The target is the HicA-like toxin of Mycobacterium ostraviense.

Target sequence: MPKRTEVIKKIEDAAKNNGITFTFKRHGGNHDIYDLDGTMIPIERHRNLDPGYAEMVYKQCQGKLGRGWWR

Starting nanobody, numbered sequentially along the chain: QVQLVESVGGLVQPGDSLRLSCAASGPTFSKYLIAWFRQVPGKEREFVSHITPEGYTFYADSVEGRFTISRDSAKRTVYLQMNTLAPEDTAAYYCAARTDLSGDLLDPDGYDSWGQGTLVTVSS

Modelled complex:
């Protein structure tokens, strides 16, 4: 199971490689909200993330990071 | 293309509960992310909650802990259970659907299909 920190790092590294920002925005209820170059990305705070959930998070990033960027 | 029909809303008292349903017609229900938005006249549509095809949920801060979204694939229906309703929850509630999960899922402009809306009034 992917760790939450690994998912966040993967997005962060890809954002850097694409010359865009990925920053923590705020705590939500059961999620933290990140800002990926103007796109809000909610990410659960669980230490380990379900692989299907992690993929859904990566898909939300496709508009900024490219189709299929996490593969 | 999916067509969406919300259940009849209602007039309720503060503290009451109400469950809305969003029935989808069409062959590909299992591919849609379904969201609820709400709108007070004169204001922009506000994100309430969504549920992904896989069942992952997210809630606006203002409703988290009080509202629960769920989906029933056999009935092709998404539900919004609204507990502990307050006058601030008074609005027209819309369900909306999208298949492309790219981008800001909280932004109404990303949704391709919309229900007609249903009024929920919480008396003061």
């Amino acid at each position: 199971m992917p760790k939450r920190t690994e998912v966040i790092k993967k997005i962060e590294d890809a954002a850097k490689n694409n010359g865009i920002t990925f920053t923590f925005k705020r705590h939500g209820g059961n999620h933290d909200i990140y800002d990926l170059d103007g796109t809000m990305i909610p990410i659960e705070r669980h230490r380990n993330l379900d692989p299907g959930y992690a993929e859904m998070v990566y898909k939300q990033c496709q508009g900024k990071l490219g189709r299929g960027w996490w593969r | 293309q999916v067509q969406l029909v919300e259940s009849v809303g209602g007039l309720v008292q503060p503290g009451d509960s109400l469950r809305l349903s969003c029935a989808a017609s069409g062959p590909t229900f299992s591919k849609y992310l379904i969201a609820w938005f709400r709108q007070v006249p004169g204001k922009e549509r506000e994100f309430v909650s969504h549920i992904t095809p896989e069942g992952y949920t997210f809630y606006a801060d203002s409703v988290e802990g009080r509202f629960t979204i769920s989906r029933d694939s056999a009935k092709r229906t998404v539900y919004l259970q609204m507990n502990t309703l307050a006058p601030e929850d008074t609005a027209a509630y819309y369900c909306a659907a999208r298949t492309d999960l790219s981008g800001d899922l909280l932004d109404p402009d990303g949704y391709d299909s919309w229900g007609q809306g249903t009024l929920v009034t919480v008396s003061s």

All structures and effects here come from computation, not experiment.

Does Thr57Tyr + Asp100Gly + Gly103Tyr undermine the starting nanobody, our first baseline? Its Thr57 and Asp100 graze target His31 and Arg67 respectively, while Gly103 hydrogen-bonds to target Gln60, backbone to backbone. Yes, predicted binding falls sharply, and no reliable pose emerges. Tyrosine may crowd that close backbone approach, though three simultaneous mutations blur the cause.

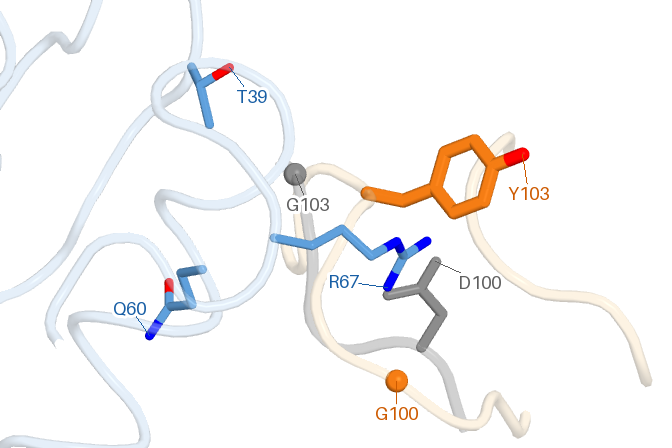
Gly103Tyr and Asp100Gly, overlaid on the baseline pose near target Thr39, Gln60 and Arg67, with old side chains gray, new ones orange and target residues blue. In every panel, a dashed line is a polar contact in that particular model; the text follows the consensus of the predictions, so the two can differ.

If the baseline acquires Phe58Gln + Ser102Tyr, which way does binding move? The binder's Phe58 rests against target His31, Ile33 and Pro42, and its Ser102 against target Gln62. Steeply downward, the prediction says, with no dependable pose. Glutamine probably suits that largely nonpolar patch poorly, but the bulky tyrosine could also contribute.

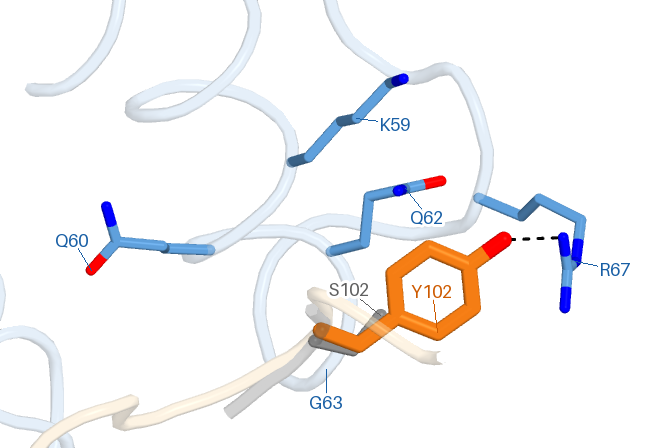
Ser102Tyr beside target Lys59, Gln60 and Gln62.

Does binding go down after Ser102Gly + Asp109Lys? Ser102 lies against target Gln62, while Asp109 has no lasting contact with the target. No, predicted binding goes up instead, and this becomes the baseline. The new Gly102 only brushes target Lys59, Gln60 and Gln62, and Lys109 makes no steady contact, so the contacts leave the gain unexplained.

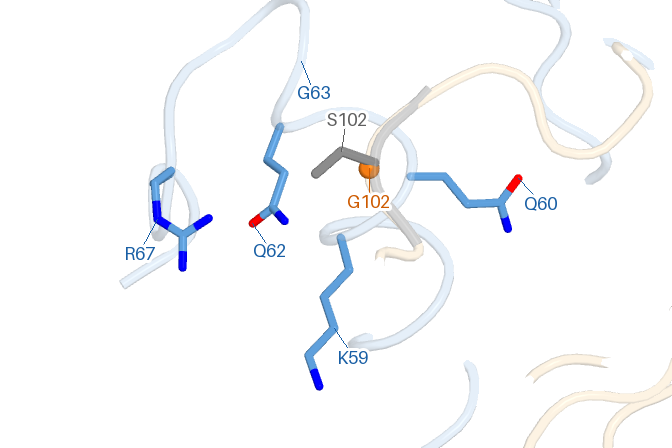
Ser102Gly near target Lys59, Gln60 and Gln62.

Does Thr57Phe + Thr99Ser + Gly102Ser leave affinity intact? Thr57 skims target His31, Thr99 has no regular partner, and Gly102 has only those light contacts. Predicted affinity actually increases, and all three mutations carry forward. Phe57 still just skims His31 and Ser99 stays out of contact, but the restored Ser102 now hydrogen-bonds to target Gln62. That bond may help, though no mutation is isolated. Meanwhile, binder Thr52 and Leu101 loosen from target Met56 and Lys59 respectively.

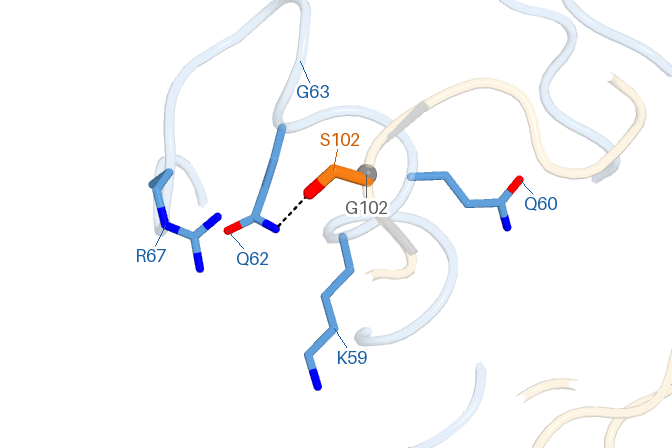
Gly102Ser with target Gln62 and neighboring Lys59, Gln60 and Arg67.

What does Tyr56Lys do to binding? This CDR2 tyrosine hydrogen-bonds to target Asp50 and the backbone of target Tyr53, and leans on the target helix at Gly52 and Tyr53. The mutation severely impairs predicted binding, leaving no credible pose. Lysine could in principle pair with Asp50, but a flexible chain probably cannot replace a ring that both packs and positions a hydroxyl.

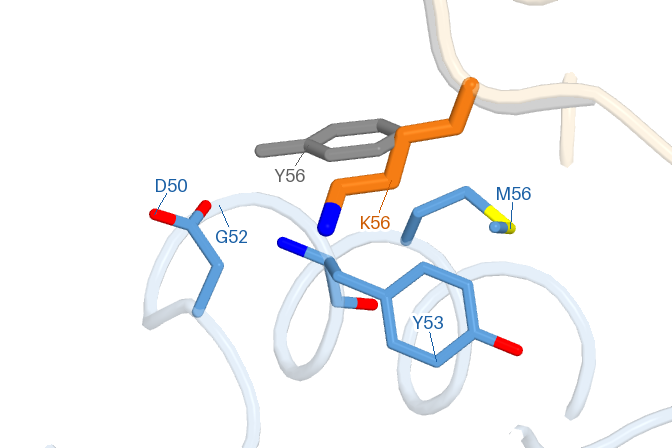
Tyr56Lys, overlaid on the baseline pose near target Asp50, Gly52 and Tyr53.

Does Gly103Glu undermine what the baseline does well? Gly103, in CDR3, makes the backbone hydrogen bond with target Gln60. Yes, the predicted loss is large, and the binder cannot be placed with confidence. Since this mutation comes alone, the position itself evidently matters. Glycine may permit a close approach or a backbone bend that side chains hinder.

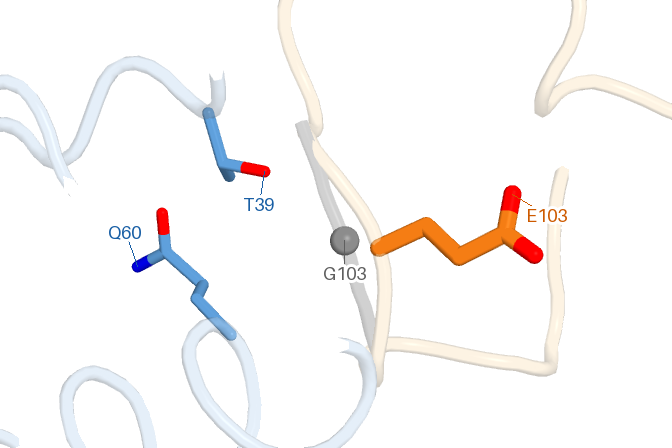
Gly103Glu, overlaid on the baseline pose near target Thr39 and Gln60.

Suppose the baseline takes on Tyr56His + Gly103Ala: where does binding go? Tyr56 engages target Asp50, Gly52 and Tyr53, and Gly103 bonds to target Gln60. Far downward, most likely, and the pose is uncertain. Histidine has a shorter reach than tyrosine, and even alanine's methyl may intrude, so either could be responsible.

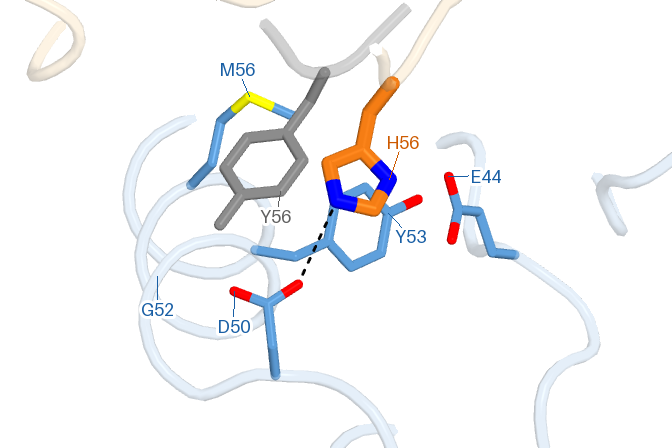
Tyr56His among target Asp50, Gly52, Tyr53 and Met56.

Is binding lower after Phe58Tyr + Leu101Pro + Leu106Phe? Phe58 covers target His31, Ile33 and Pro42, Leu101 grazes target Met56, Lys59 and Gln60, and Leu106 grazes target Met40. Yes, predicted binding drops. Tyr58 keeps the same partners, Pro101 presses on target Lys59, Phe106 meets target Met40 and Pro42, and binder Thr52 regains target Met56. However, Ser102 trades its hydrogen bond to target Gln62 for simple packing. Perhaps proline reshapes the loop at a cost the added contacts cannot repay.

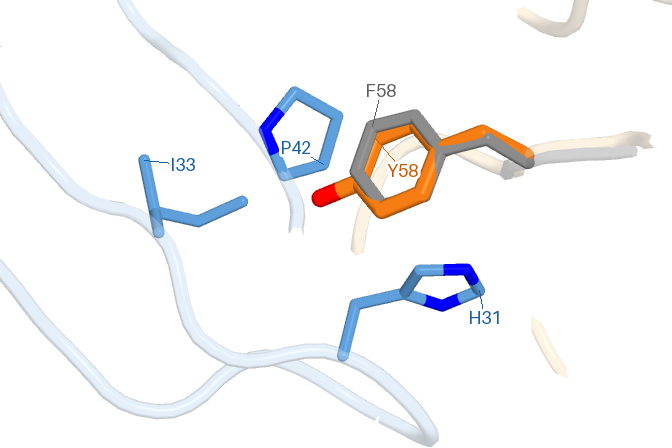
Phe58Tyr beside target His31, Ile33 and Pro42.

Does affinity survive Tyr56Arg + Asp100Glu + Ser102Thr? Tyr56 holds target Asp50, Gly52 and Tyr53, Asp100 brushes target Arg67, and Ser102 bonds to target Gln62. No, predicted affinity drops heavily. Arg56 forms a salt bridge with Asp50 and packs against Tyr53, but loses Gly52 and the bond to Tyr53's backbone. Glu100 still brushes Arg67, and Thr102 keeps the Gln62 bond while adding packing. This suggests that a charge pair is a poor substitute for the tyrosine's fit.

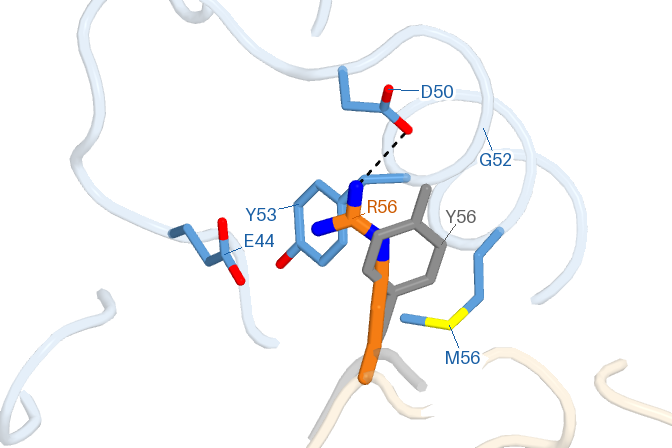
Tyr56Arg among target Asp50, Gly52 and Tyr53.

How does Thr52Val + Tyr56Phe + Asp104Asn affect binding? Thr52 lightly touches target Met56, and Tyr56 bonds to target Asp50 and Tyr53. Asp104 lies against target Thr39 and Met40, hydrogen-bonding to the latter's backbone. Predicted binding is badly impaired, with no trustworthy pose. These mutations roughly preserve shape but remove two hydroxyls and a charge, so polar groups probably matter, though which ones remains open.

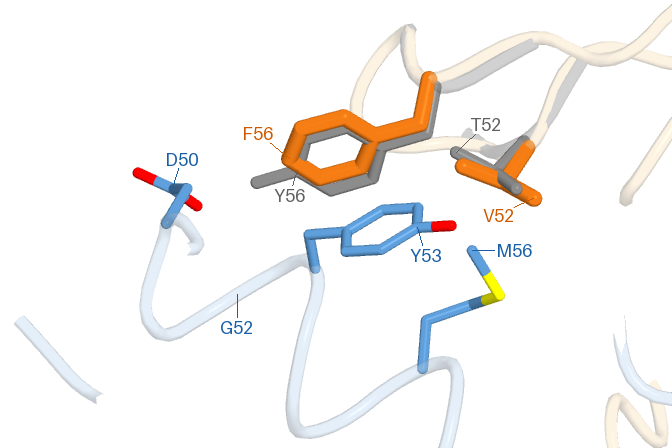
Tyr56Phe and Thr52Val, overlaid on the baseline pose near target Asp50, Tyr53 and Met56.

Does Phe58Asn + Gly103Tyr + Leu105Ser work against the baseline? Phe58 sits on target His31, Ile33 and Pro42, Gly103 bonds to target Gln60, and Leu105 packs against that same glutamine. Yes, binding is predicted to be far weaker, and no convincing pose forms. Two nonpolar side chains become small and polar while the glycine gains a ring, and any of these could be costly.

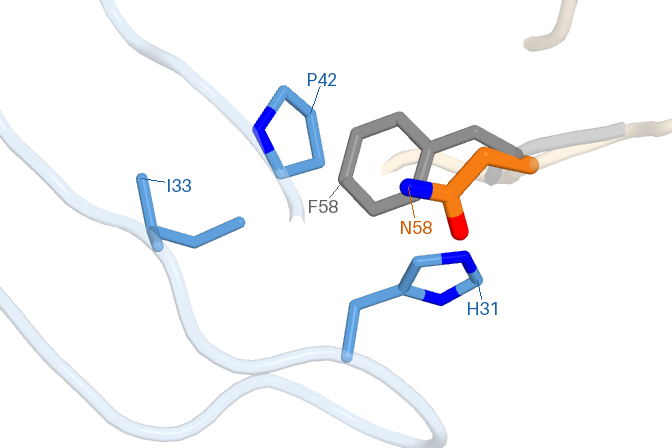
Phe58Asn, overlaid on the baseline pose near target His31, Ile33 and Pro42.

If the baseline gains Thr52Ser, which direction does binding take? Thr52 makes only glancing contact with target Met56. Strongly upward, according to the prediction, and this becomes the new baseline. Ser52 itself still only grazes Met56, but binder Tyr56 now packs against that methionine too. Removing a methyl while keeping the hydroxyl plausibly gives the tyrosine room to settle against the helix.

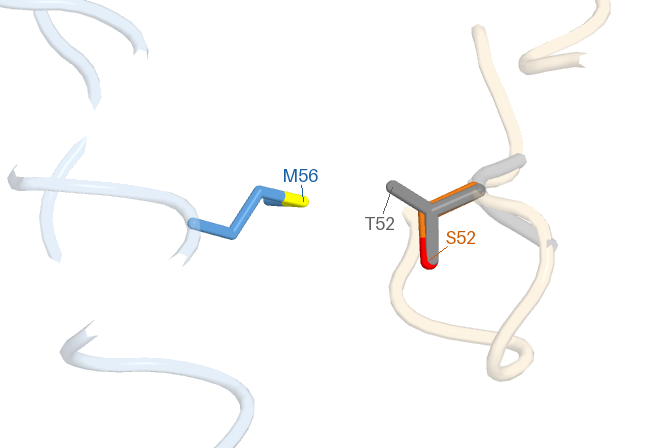
Thr52Ser next to target Met56.

Does binding go down with Phe58Lys? Phe58 spans target His31, Ile33 and Pro42. Yes, predicted binding falls a long way, and the pose becomes unreliable. This single mutation suggests that the patch needs a broad nonpolar face, which a slender, charged lysine cannot supply.

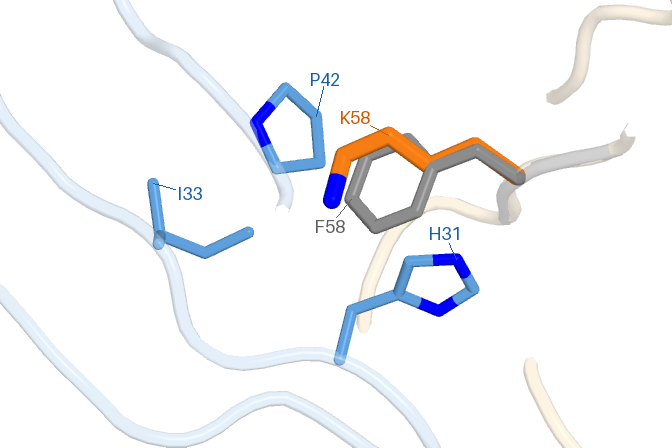
Phe58Lys, overlaid on the baseline pose near target His31, Ile33 and Pro42.

Does Phe58Val + Asp100Ala + Leu106Trp preserve affinity? Phe58 covers that same patch, Asp100 skims target Arg67, and Leu106 skims target Met40 and Pro42. No, computed affinity plunges, with no clear pose. Valine is nonpolar but may be too small to cover the patch. Tryptophan's bulk or the lost aspartate could equally be at fault.

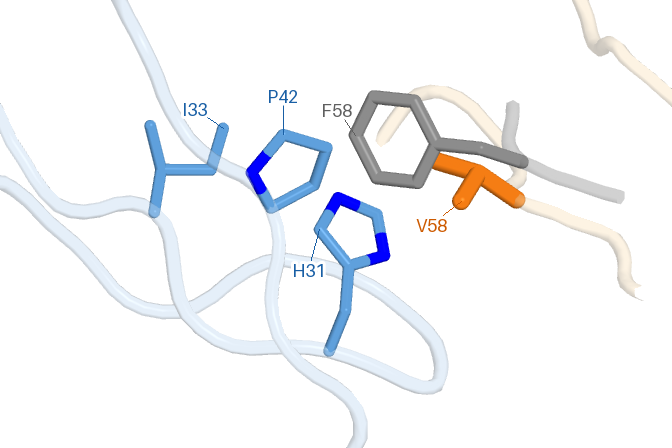
Phe58Val beside target His31, Ile33 and Pro42.

What does Ser102Thr do on its own? Ser102 hydrogen-bonds to target Gln62. It leaves predicted binding about unchanged, and the baseline keeps serine. Thr102 retains that bond, packs against Gln62 and adds a hydrogen bond to target Arg67, so extra contacts need not bring a gain. Its harmlessness here also points toward Tyr56Arg as the likelier problem in the earlier step that combined them.

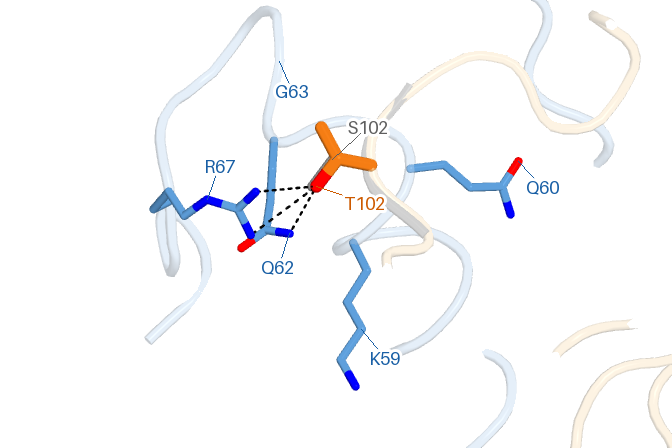
Ser102Thr with target Gln62 and Arg67.

Does Ser52Leu undermine the baseline? Ser52 just brushes target Met56. Yes, predicted binding suffers greatly, and no pose is well supported. Leucine might seem a natural partner for methionine, but it lacks the hydroxyl and probably takes space that binder Tyr56 needs, consistent with serine outperforming threonine.

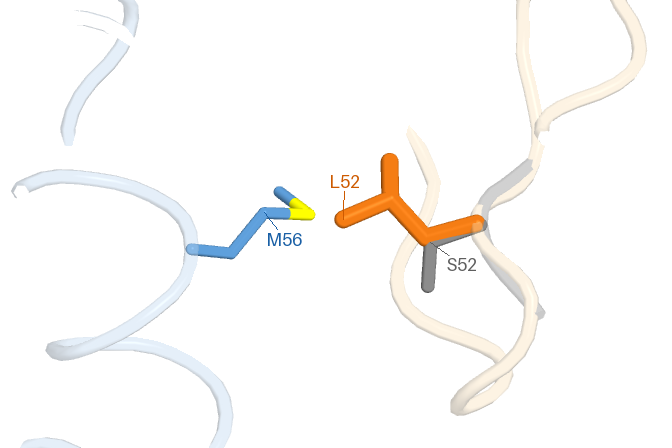
Ser52Leu, overlaid on the baseline pose near target Met56.

The best design overall carries Thr52Ser + Thr57Phe + Thr99Ser + Asp109Lys. It is predicted to bind far better than the start, with a confidently modelled interface.

Final sequence: QVQLVESVGGLVQPGDSLRLSCAASGPTFSKYLIAWFRQVPGKEREFVSHISPEGYFFYADSVEGRFTISRDSAKRTVYLQMNTLAPEDTAAYYCAARSDLSGDLLDPKGYDSWGQGTLVTVSS

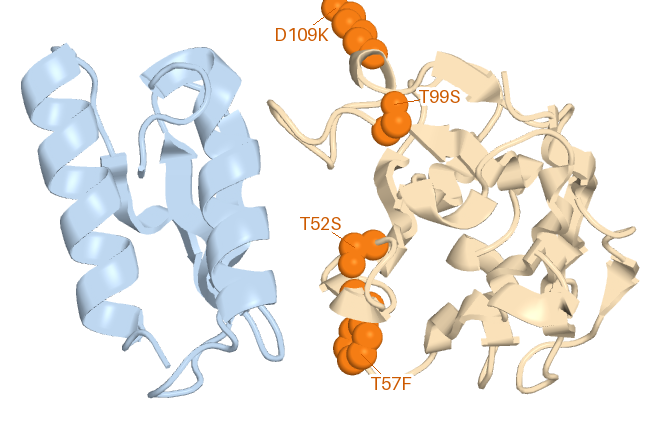
The final complex, with the target pale blue, the binder pale orange and side chains that differ from the start as orange spheres.

Against this target, the predictions favor two aromatic anchors in the binder's CDR2. Tyr56 offers a ring and hydrogen bonds to the target surface formed by Asp50, Gly52, Tyr53 and Met56, while Phe58 covers target His31, Ile33 and Pro42. Position 52 does best with a small serine.

In CDR3, they favor glycine at 103 for the backbone bond to target Gln60, and serine or threonine at 102 facing target Gln62, although glycine also appears tolerated there. Asp104 bonds to the backbone of target Met40 and Leu105 packs against target Gln60, but neither is tested alone. The untested framework contacts also persist, with binder Asp61 forming a salt bridge to target Arg26, and binder Glu64 bonding to the backbone of target Gly29 and Asn30.

The predictions argue against replacing either aromatic anchor, especially with a charged residue, against adding a side chain at 103, and against bulk at 52.